The target is a LysR substrate-binding domain-containing protein from Pseudomonadota.

Target sequence: MELIEEGYDIAIRMGILKDSSLIARRLCDRREYVVGSQSYFRQAPRPHTLSELSQHRCLIGSRPNWLFEVNGQRREVRVEGCWTSNSGPALLDAARKGLGLAQLPDYYVAPYLTSGELVAVLEPFQHHDTAVWAVYPRHRHLSPKIRQLVDYLVTNIDSLLPNSAPT

Starting binder sequence: NDGGPDVPPPEVFDAFFDLFQGLDPAATEGEDVDDVEARSKREFAALYEAAKALNRRTRRKFEKMLDAAQGVKKRVIRRKRAAQ

A model of the two together, with the target as the first chain:
């Protein structure tokens, strides 16, 4: 539902923006990586295709459907595994301990990818435009204070994230 | 707190981004506005509390973002009440 016609100032949205009637400012990346530990991959080969996920232990967070991109199109894969948790830190810890593969946002895994403790897989299928966006209708004006806020967020939010990758 | 970390823990970012996603009026379509307001107050309180652990520079940046988000949420809530 939209409040655009009633002077709606901005909205914050995550994911993919497809609506060309909106002006969008990218605030930061929120790319999700499929990761496993070195110890997990000593006992299981690295997957190179999405179909291979059915042969892996998948650590299930809040959703069993993992988002990917194939030939420019959004694709979700329902993963299977006996381990589940709604806790991001618990999911990360389980992946680090070699219990399986997890799909987690960059700010969870970046330090461990940098150190090599976690290995990213299926990167060619990673959805490229998953981000946090500030959006508003094309023909609306932001108030000066809201415009200054958006500019502040665009400028500063990356400095608060671990090892953020620019787009 | 000059001894605190330079960046929030990742779960604080999850909560921060969930709160931001909730600024979209569509995210709470069909909910009782009093329930939306009460939950919003709890979410902001939790994030302001988490900010206390950060060093002074990072805390100022994070709280400034929270202040602005709170202003937006109050506007969303005000408009929802006017529509009832």
């Amino acid at each position: 539902m939209e409040l655009i016609e009633e002077g709606y100032d901005i909205a914050i949205r995550m994911g993919i923006l497809k609506d060309s009637s909106l002006i969008a400012r990218r605030l930061c990346d929120r790319r999700e990586y499929v990761v496993g530990s070195q110890s997990y991959f000593r006992q299981a080969p690295r997957p190179h295709t999405l179909s291979e996920l059915s042969q892996h232990r998948c650590l299930i967070g809040s959703r069993p459907n993992w988002l990917f991109e194939v030939n420019g199109q959004r694709r979700e894969v329902r993963v299977e595994g006996c381990w589940t948790s709604n806790s991001g830190p618990a999911l990360l810890d389980a992946a680090r301990k070699g219990l399986g593969l997890a799909q987690l946002p960059d700010y969870y895994v970046a330090p461990y990818l940098t150190s090599g403790e976690l290995v990213a897989v299926l990167e060619p299928f990673q959805h490229h435009d998953t981000a946090v966006w500030a959006v508003y209708p094309r023909h609306r004006h932001l108030s000066p204070k809201i415009r200054q806020l958006v500019d502040y967020l665009v400028t500063n939010i990356d400095s608060l994230l671990p090892n953020s990758a620019p787009t | 707190n000059d001894g605190g970390p330079d960046v929030p823990p990742p779960e604080v970012f999850d909560a921060f981004f969930d709160l931001f996603q909730g600024l979209d009026p569509a995210a709470t379509e069909g909910e009782d506005v009093d329930d939306v307001e009460a939950r919003s107050k709890r979410e902001f309180a939790a994030l302001y509390e988490a900010a206390k652990a950060l060093n002074r520079r990072t805390r100022r940046k994070f709280e400034k973002m929270l202040d602005a988000a709170q202003g937006v949420k109050k506007r969303v809530i005000r408009r929802k009440r006017a529509a009832q």

All structures and binding effects described here are computed predictions, not laboratory measurements.

## Mutant 1: L19V

What does L19V, a smaller side chain in the binder's first helix, do?

Result: Predicted binding is essentially unchanged, so the starting design remains the parent sequence. Neither leucine nor valine keeps a lasting contact with the target, which probably explains the tolerance.

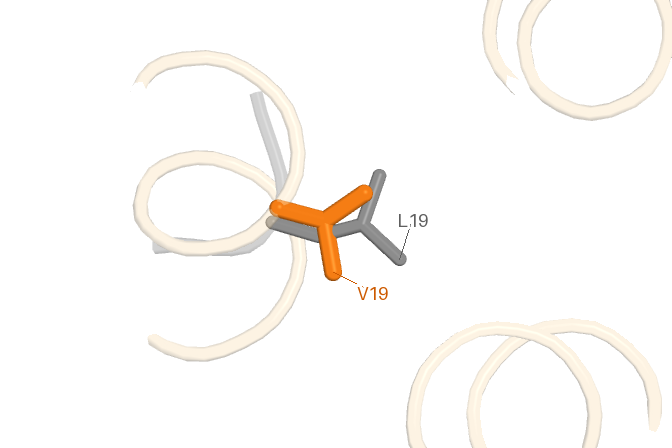
L19V, with the old side chain in gray and the new in orange; target residues, blue in other close-ups, are too distant to appear. In every panel, a dashed line is a polar contact in that particular model; the text follows the consensus of the predictions, so the two can differ.

## Mutant 2: D14M and F16Y

How does the binder respond to D14M and F16Y, both in helix 1?

Result: Predicted affinity decreases sharply, and both replacements are dropped. In the parent sequence, D14 hydrogen-bonds to target Y107 and Y108, while F16 grazes target I157. The mutant cannot be placed reliably. Losing those bonds or adding a hydroxyl near a hydrophobic surface could each be responsible.

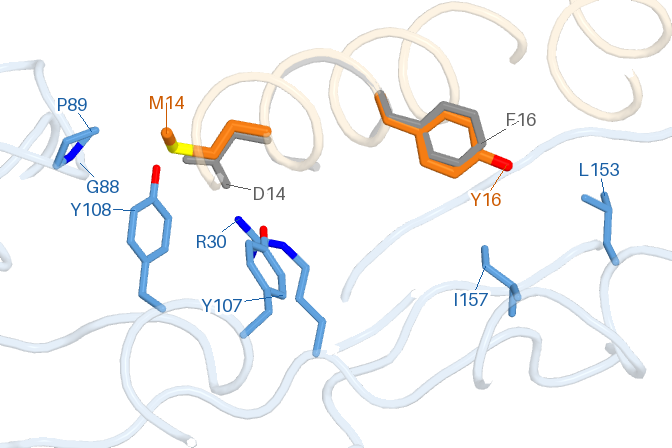
D14M and F16Y laid onto the parent's pose, near target Y107, Y108, L153 and I157.

## Mutant 3: E11A

Does removing a helix 1 charge with E11A matter?

Result: The mutant performs about the same in silico and is not kept. Alanine rests against target P89 as glutamate does, suggesting that this contact needs no charge.

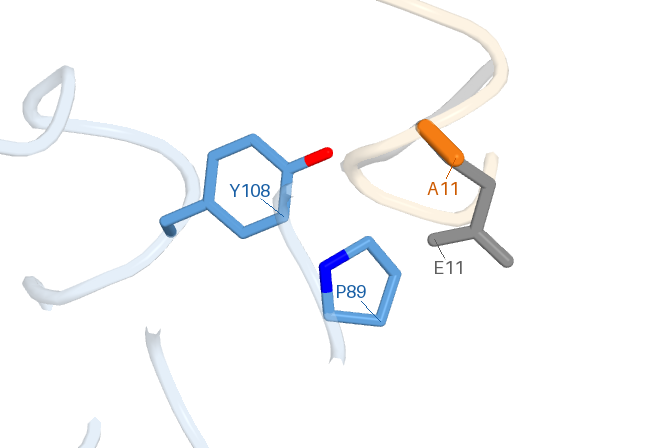
E11A beside target P89 and Y108.

## Mutant 4: P10F and A68W

What happens when P10F and A68W add aromatic rings to helices 1 and 3?

Result: This pair comes out far behind in the prediction and is discarded. The compact P10 lies against target Y107 and Y108, and A68 against target L149. No dependable binding arrangement emerges for the mutant, perhaps because one or both rings are too large.

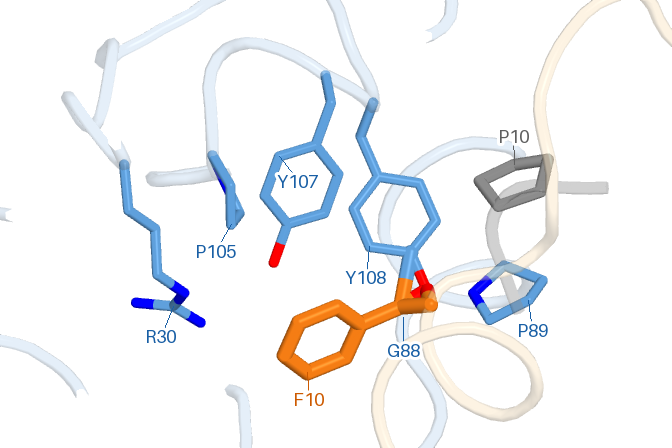
P10F with target residues including P89, Y107 and Y108.

## Mutant 5: F13I

How does F13I, trading a ring for a branched side chain in helix 1, fare?

Result: Predicted affinity increases greatly, and this becomes the parent sequence. F13 touches target Y107, L160 and L161; isoleucine keeps Y107 and L161. Meanwhile, binder F16 settles against target I157 and L160, and binder D14 against target Y107, although binder K61 loses its hydrogen bond to target S159. The smaller residue may let its neighbors sit more snugly.

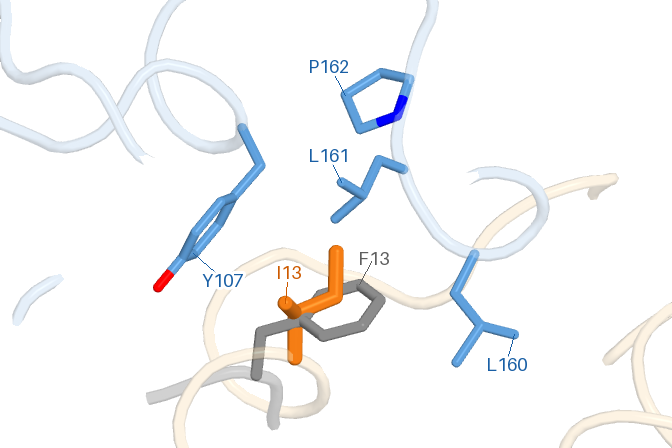
F13I among target Y107, L160, L161 and P162.

## Mutant 6: P10A and Q21S

What follows from trimming helix 1 with P10A and Q21S?

Result: Predicted binding is reduced, and the parent sequence stands. Alanine retains proline's contacts with target Y107 and Y108. Serine exchanges glutamine's contact with target M14 for a hydrogen bond to the backbone of target I12. The cost could lie in that exchange or in losing proline's rigidity.

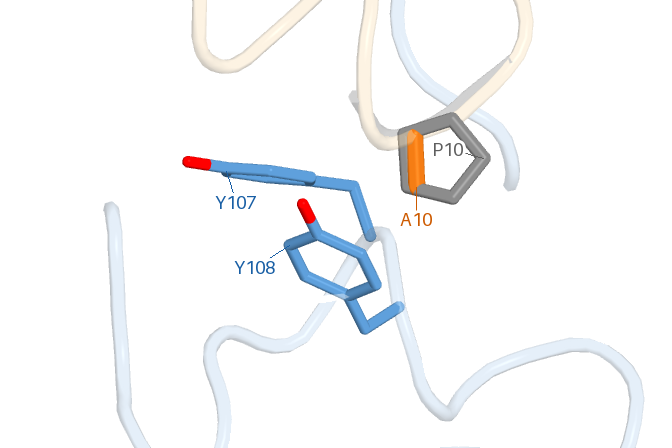
P10A next to target Y107 and Y108.

## Mutant 7: V7A and D18A

What about V7A in the binder's opening loop, together with D18A in helix 1?

Result: The mutant underperforms in silico and is set aside. V7 touches target L160, L161 and P162, but alanine no longer reaches L160. D18A removes only a glancing contact with target M14. Lost hydrophobic contact at position 7 is a plausible cause, though the replacements are not tested separately.

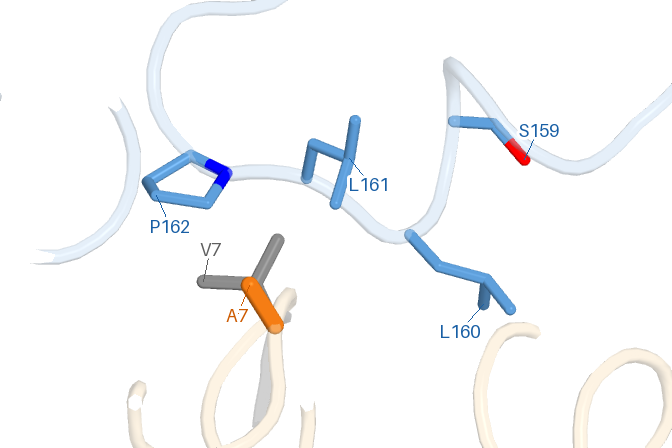
V7A alongside target S159, L160, L161 and P162.

## Mutant 8: V7M and F62K

How does V7M in the loop combine with F62K in helix 3?

Result: Predicted binding is greatly reduced, so neither is retained. Both original residues contact target L160, and the mutant's position on the target is uncertain. Lysine's charge may be poorly suited to this oily patch, but the longer methionine could also contribute.

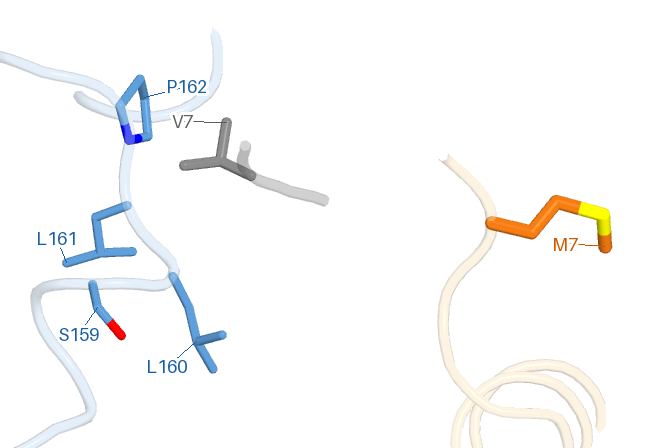
V7M laid onto the parent's pose, beside target L160, L161 and P162.

## Mutant 9: Q21F

What does an aromatic ring do in helix 1 with Q21F?

Result: Predicted affinity decreases, and glutamine stays. Q21 touches target M14, whereas phenylalanine spreads across target I12, R13 and M14. However, binder F17 loses target M14 and I157 while gaining L161. The new ring may make its contacts at the expense of a well-placed neighbor.

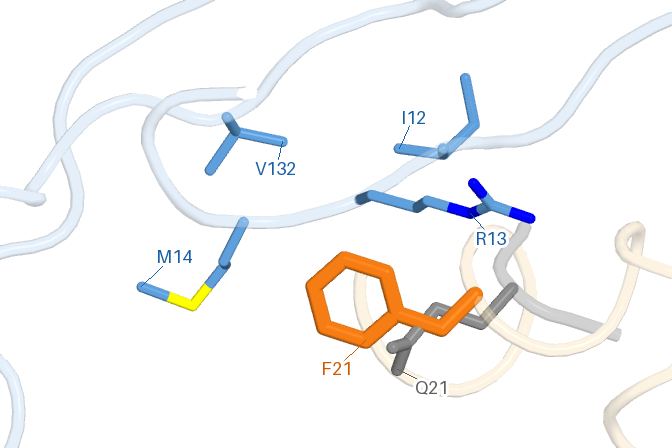
Q21F with target I12, R13, M14 and V132.

## Mutant 10: P10E

How does P10E, a negative charge early in helix 1, affect the binder?

Result: It falls far behind in the prediction and is dropped. Proline sits against target Y107 and Y108, while the glutamate mutant has no reliably modelled fit. The tyrosines seem to prefer a compact, nonpolar partner, consistent with the earlier pairs containing P10F and P10A if proline's shape also matters.

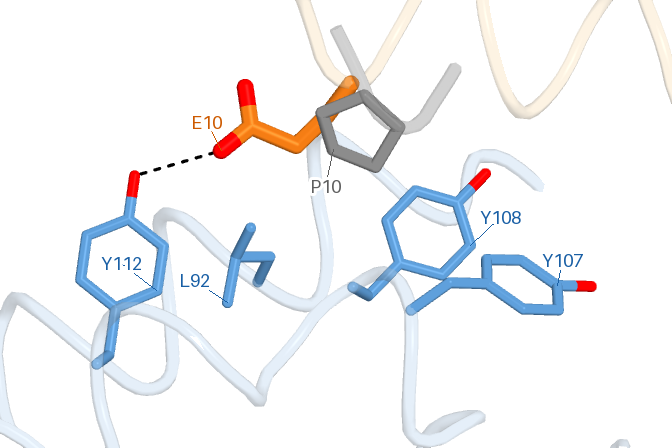
P10E near target L92, Y107, Y108 and Y112.

## Mutant 11: E11D

Does shortening a helix 1 acid with E11D change anything?

Result: Predicted affinity stays about level, and the parent sequence is retained. Aspartate preserves the contact with target P89. As with alanine, the position appears undemanding.

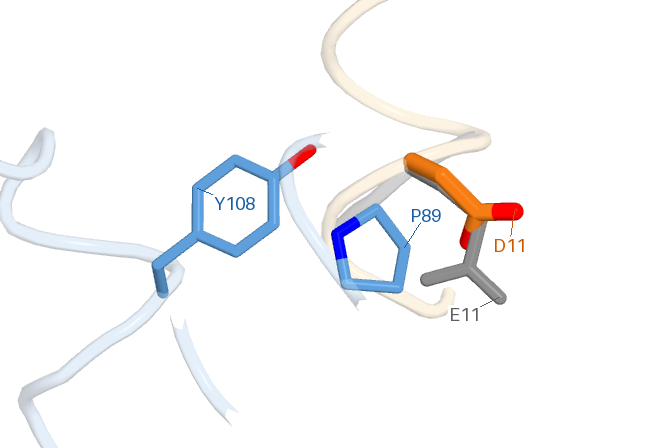
E11D beside target P89 and Y108.

## Mutant 12: F16W

What is the effect of enlarging a helix 1 ring with F16W?

Result: Tryptophan underperforms in silico and is not adopted. It keeps phenylalanine's contacts with target I157 and L160 and adds L161. Binder K61 gains hydrogen bonds, but binder F62 loses target L160 and binder M65 loses target N156. The extra bulk may disturb how helix 3 sits.

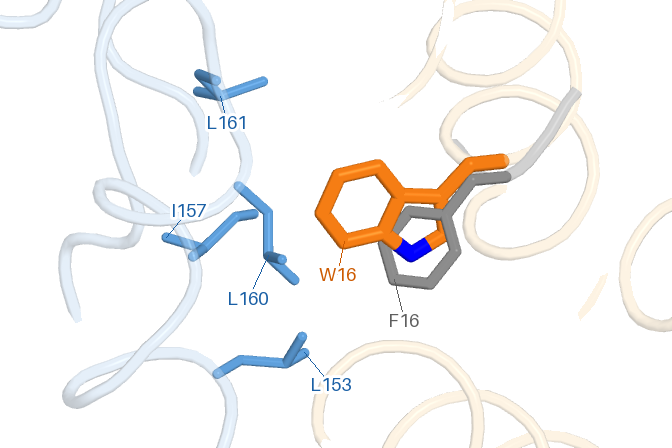
F16W among target L153, I157, L160 and L161.

## Mutant 13: K61V and R75D

What happens when K61V removes one helix 3 charge and R75D reverses another?

Result: Predicted binding is improved, and both replacements enter the parent sequence. K61 only brushes target Y152, N156 and S159, whereas valine rests against target Y152 and L160. Position 75 trades a hydrogen bond to target S143 for a salt bridge with target K145, which binder V72 now also touches. Hydrophobic contact and charge pairing could both help, but their shares cannot be separated.

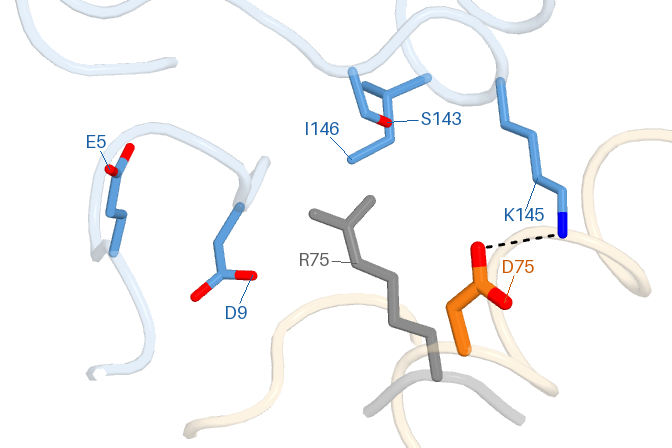
R75D with target residues including D9, S143 and K145.

## Mutant 14: M65Q

How does the polar replacement M65Q behave in helix 3?

Result: Predicted affinity decreases steeply, so methionine stays. M65 spans target Y152, L153, N156, I157 and L160, while glutamine retains only Y152 and L153. Although similar in length, its amide is probably a poor match for this largely hydrophobic surface.

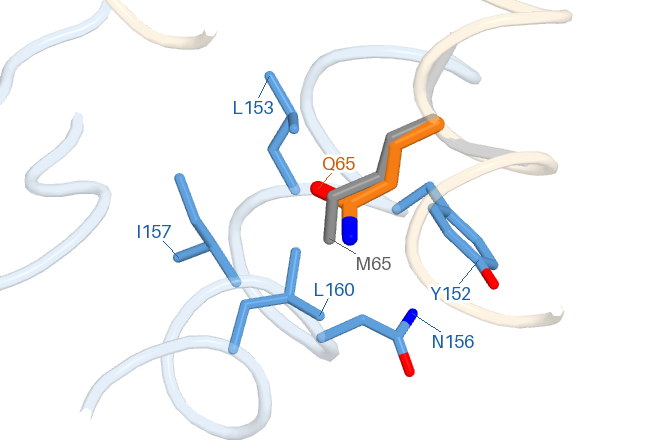
M65Q facing target Y152, L153, N156, I157 and L160.

## Mutant 15: P8L

What does P8L do in the binder's opening loop?

Result: The mutant comes out behind in the prediction and is not kept. Both residues touch target L160, and leucine adds a backbone-to-backbone hydrogen bond with it. The contacts do not explain the decline; proline may help by stiffening the loop.

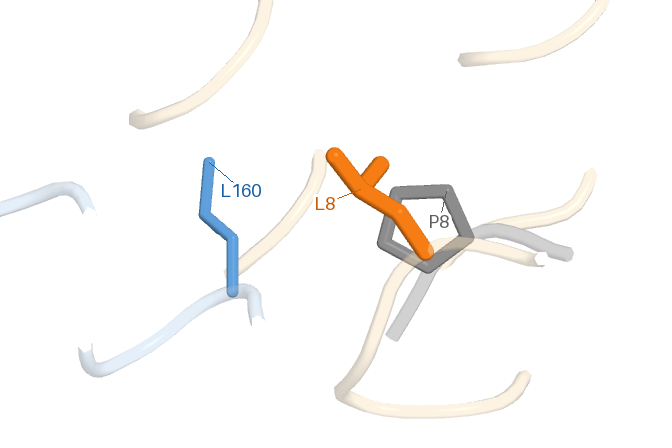
P8L next to target L160.

## Mutant 16: F20L

How does F20L, a smaller hydrophobic residue in helix 1, compare?

Result: It outperforms the parent sequence in silico and is kept. Leucine retains phenylalanine's contacts with target I12 and L153 but gives up L149. Binder V72 now reaches target L149, and binder F16 reaches target L153, suggesting that removing the ring leaves room for neighbors to close in.

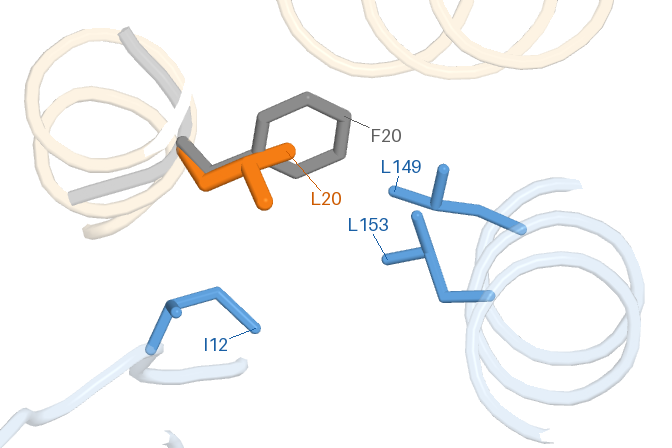
F20L among target I12, L149 and L153.

## What this target wants

The best design of the series carries F13I, F20L, K61V and R75D, and comes out far ahead of the start in the prediction.

Final binder sequence: NDGGPDVPPPEVIDAFFDLLQGLDPAATEGEDVDDVEARSKREFAALYEAAKALNRRTRRVFEKMLDAAQGVKKDVIRRKRAAQ

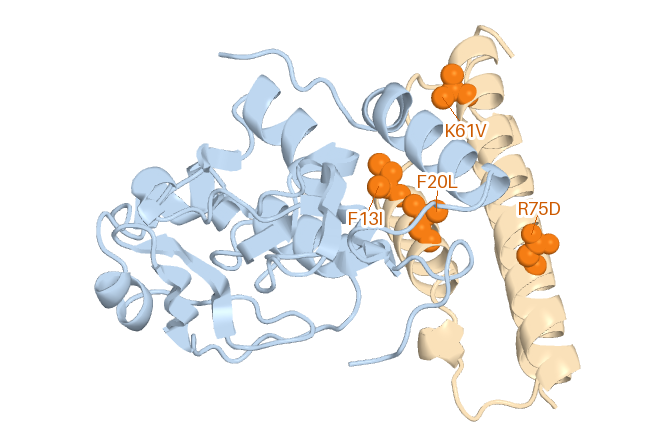
The final complex, with the target pale blue, the binder pale orange and side chains that differ from the start as orange spheres.

The predictions favor a closely fitted hydrophobic face on binder helices 1 and 3. Medium aliphatic side chains do better than phenylalanine at position 13, against target Y107 and L161, and at position 20, against target I12 and L153. Position 16 prefers phenylalanine to tryptophan. Binder M65 covers the target stretch from Y152 to L160 and appears to need its nonpolar character. Binder F17 also makes broad contact, including target M14, Y107 and V132, though it is never replaced.

Around this core, the favored design keeps a compact P10 and a hydrogen-bonding D14 against target Y107 and Y108, with V7, P8 and F62 around target L160. Its acids meet positive charges: D14 pairs with target R30, and D75 with target K145. Support for binder positions 7, 14, 61, 62 and 75 comes only from paired replacements, so it is less certain. Positions 11 and 19 tolerate the changes tried.

The predictions disfavor polar or charged residues at hydrophobic contacts, as in M65Q and P10E, and added bulk at binder positions 16 and 21. A replacement is best judged by how the whole modelled interface fits, since a side chain can gain contacts while its neighbors lose theirs.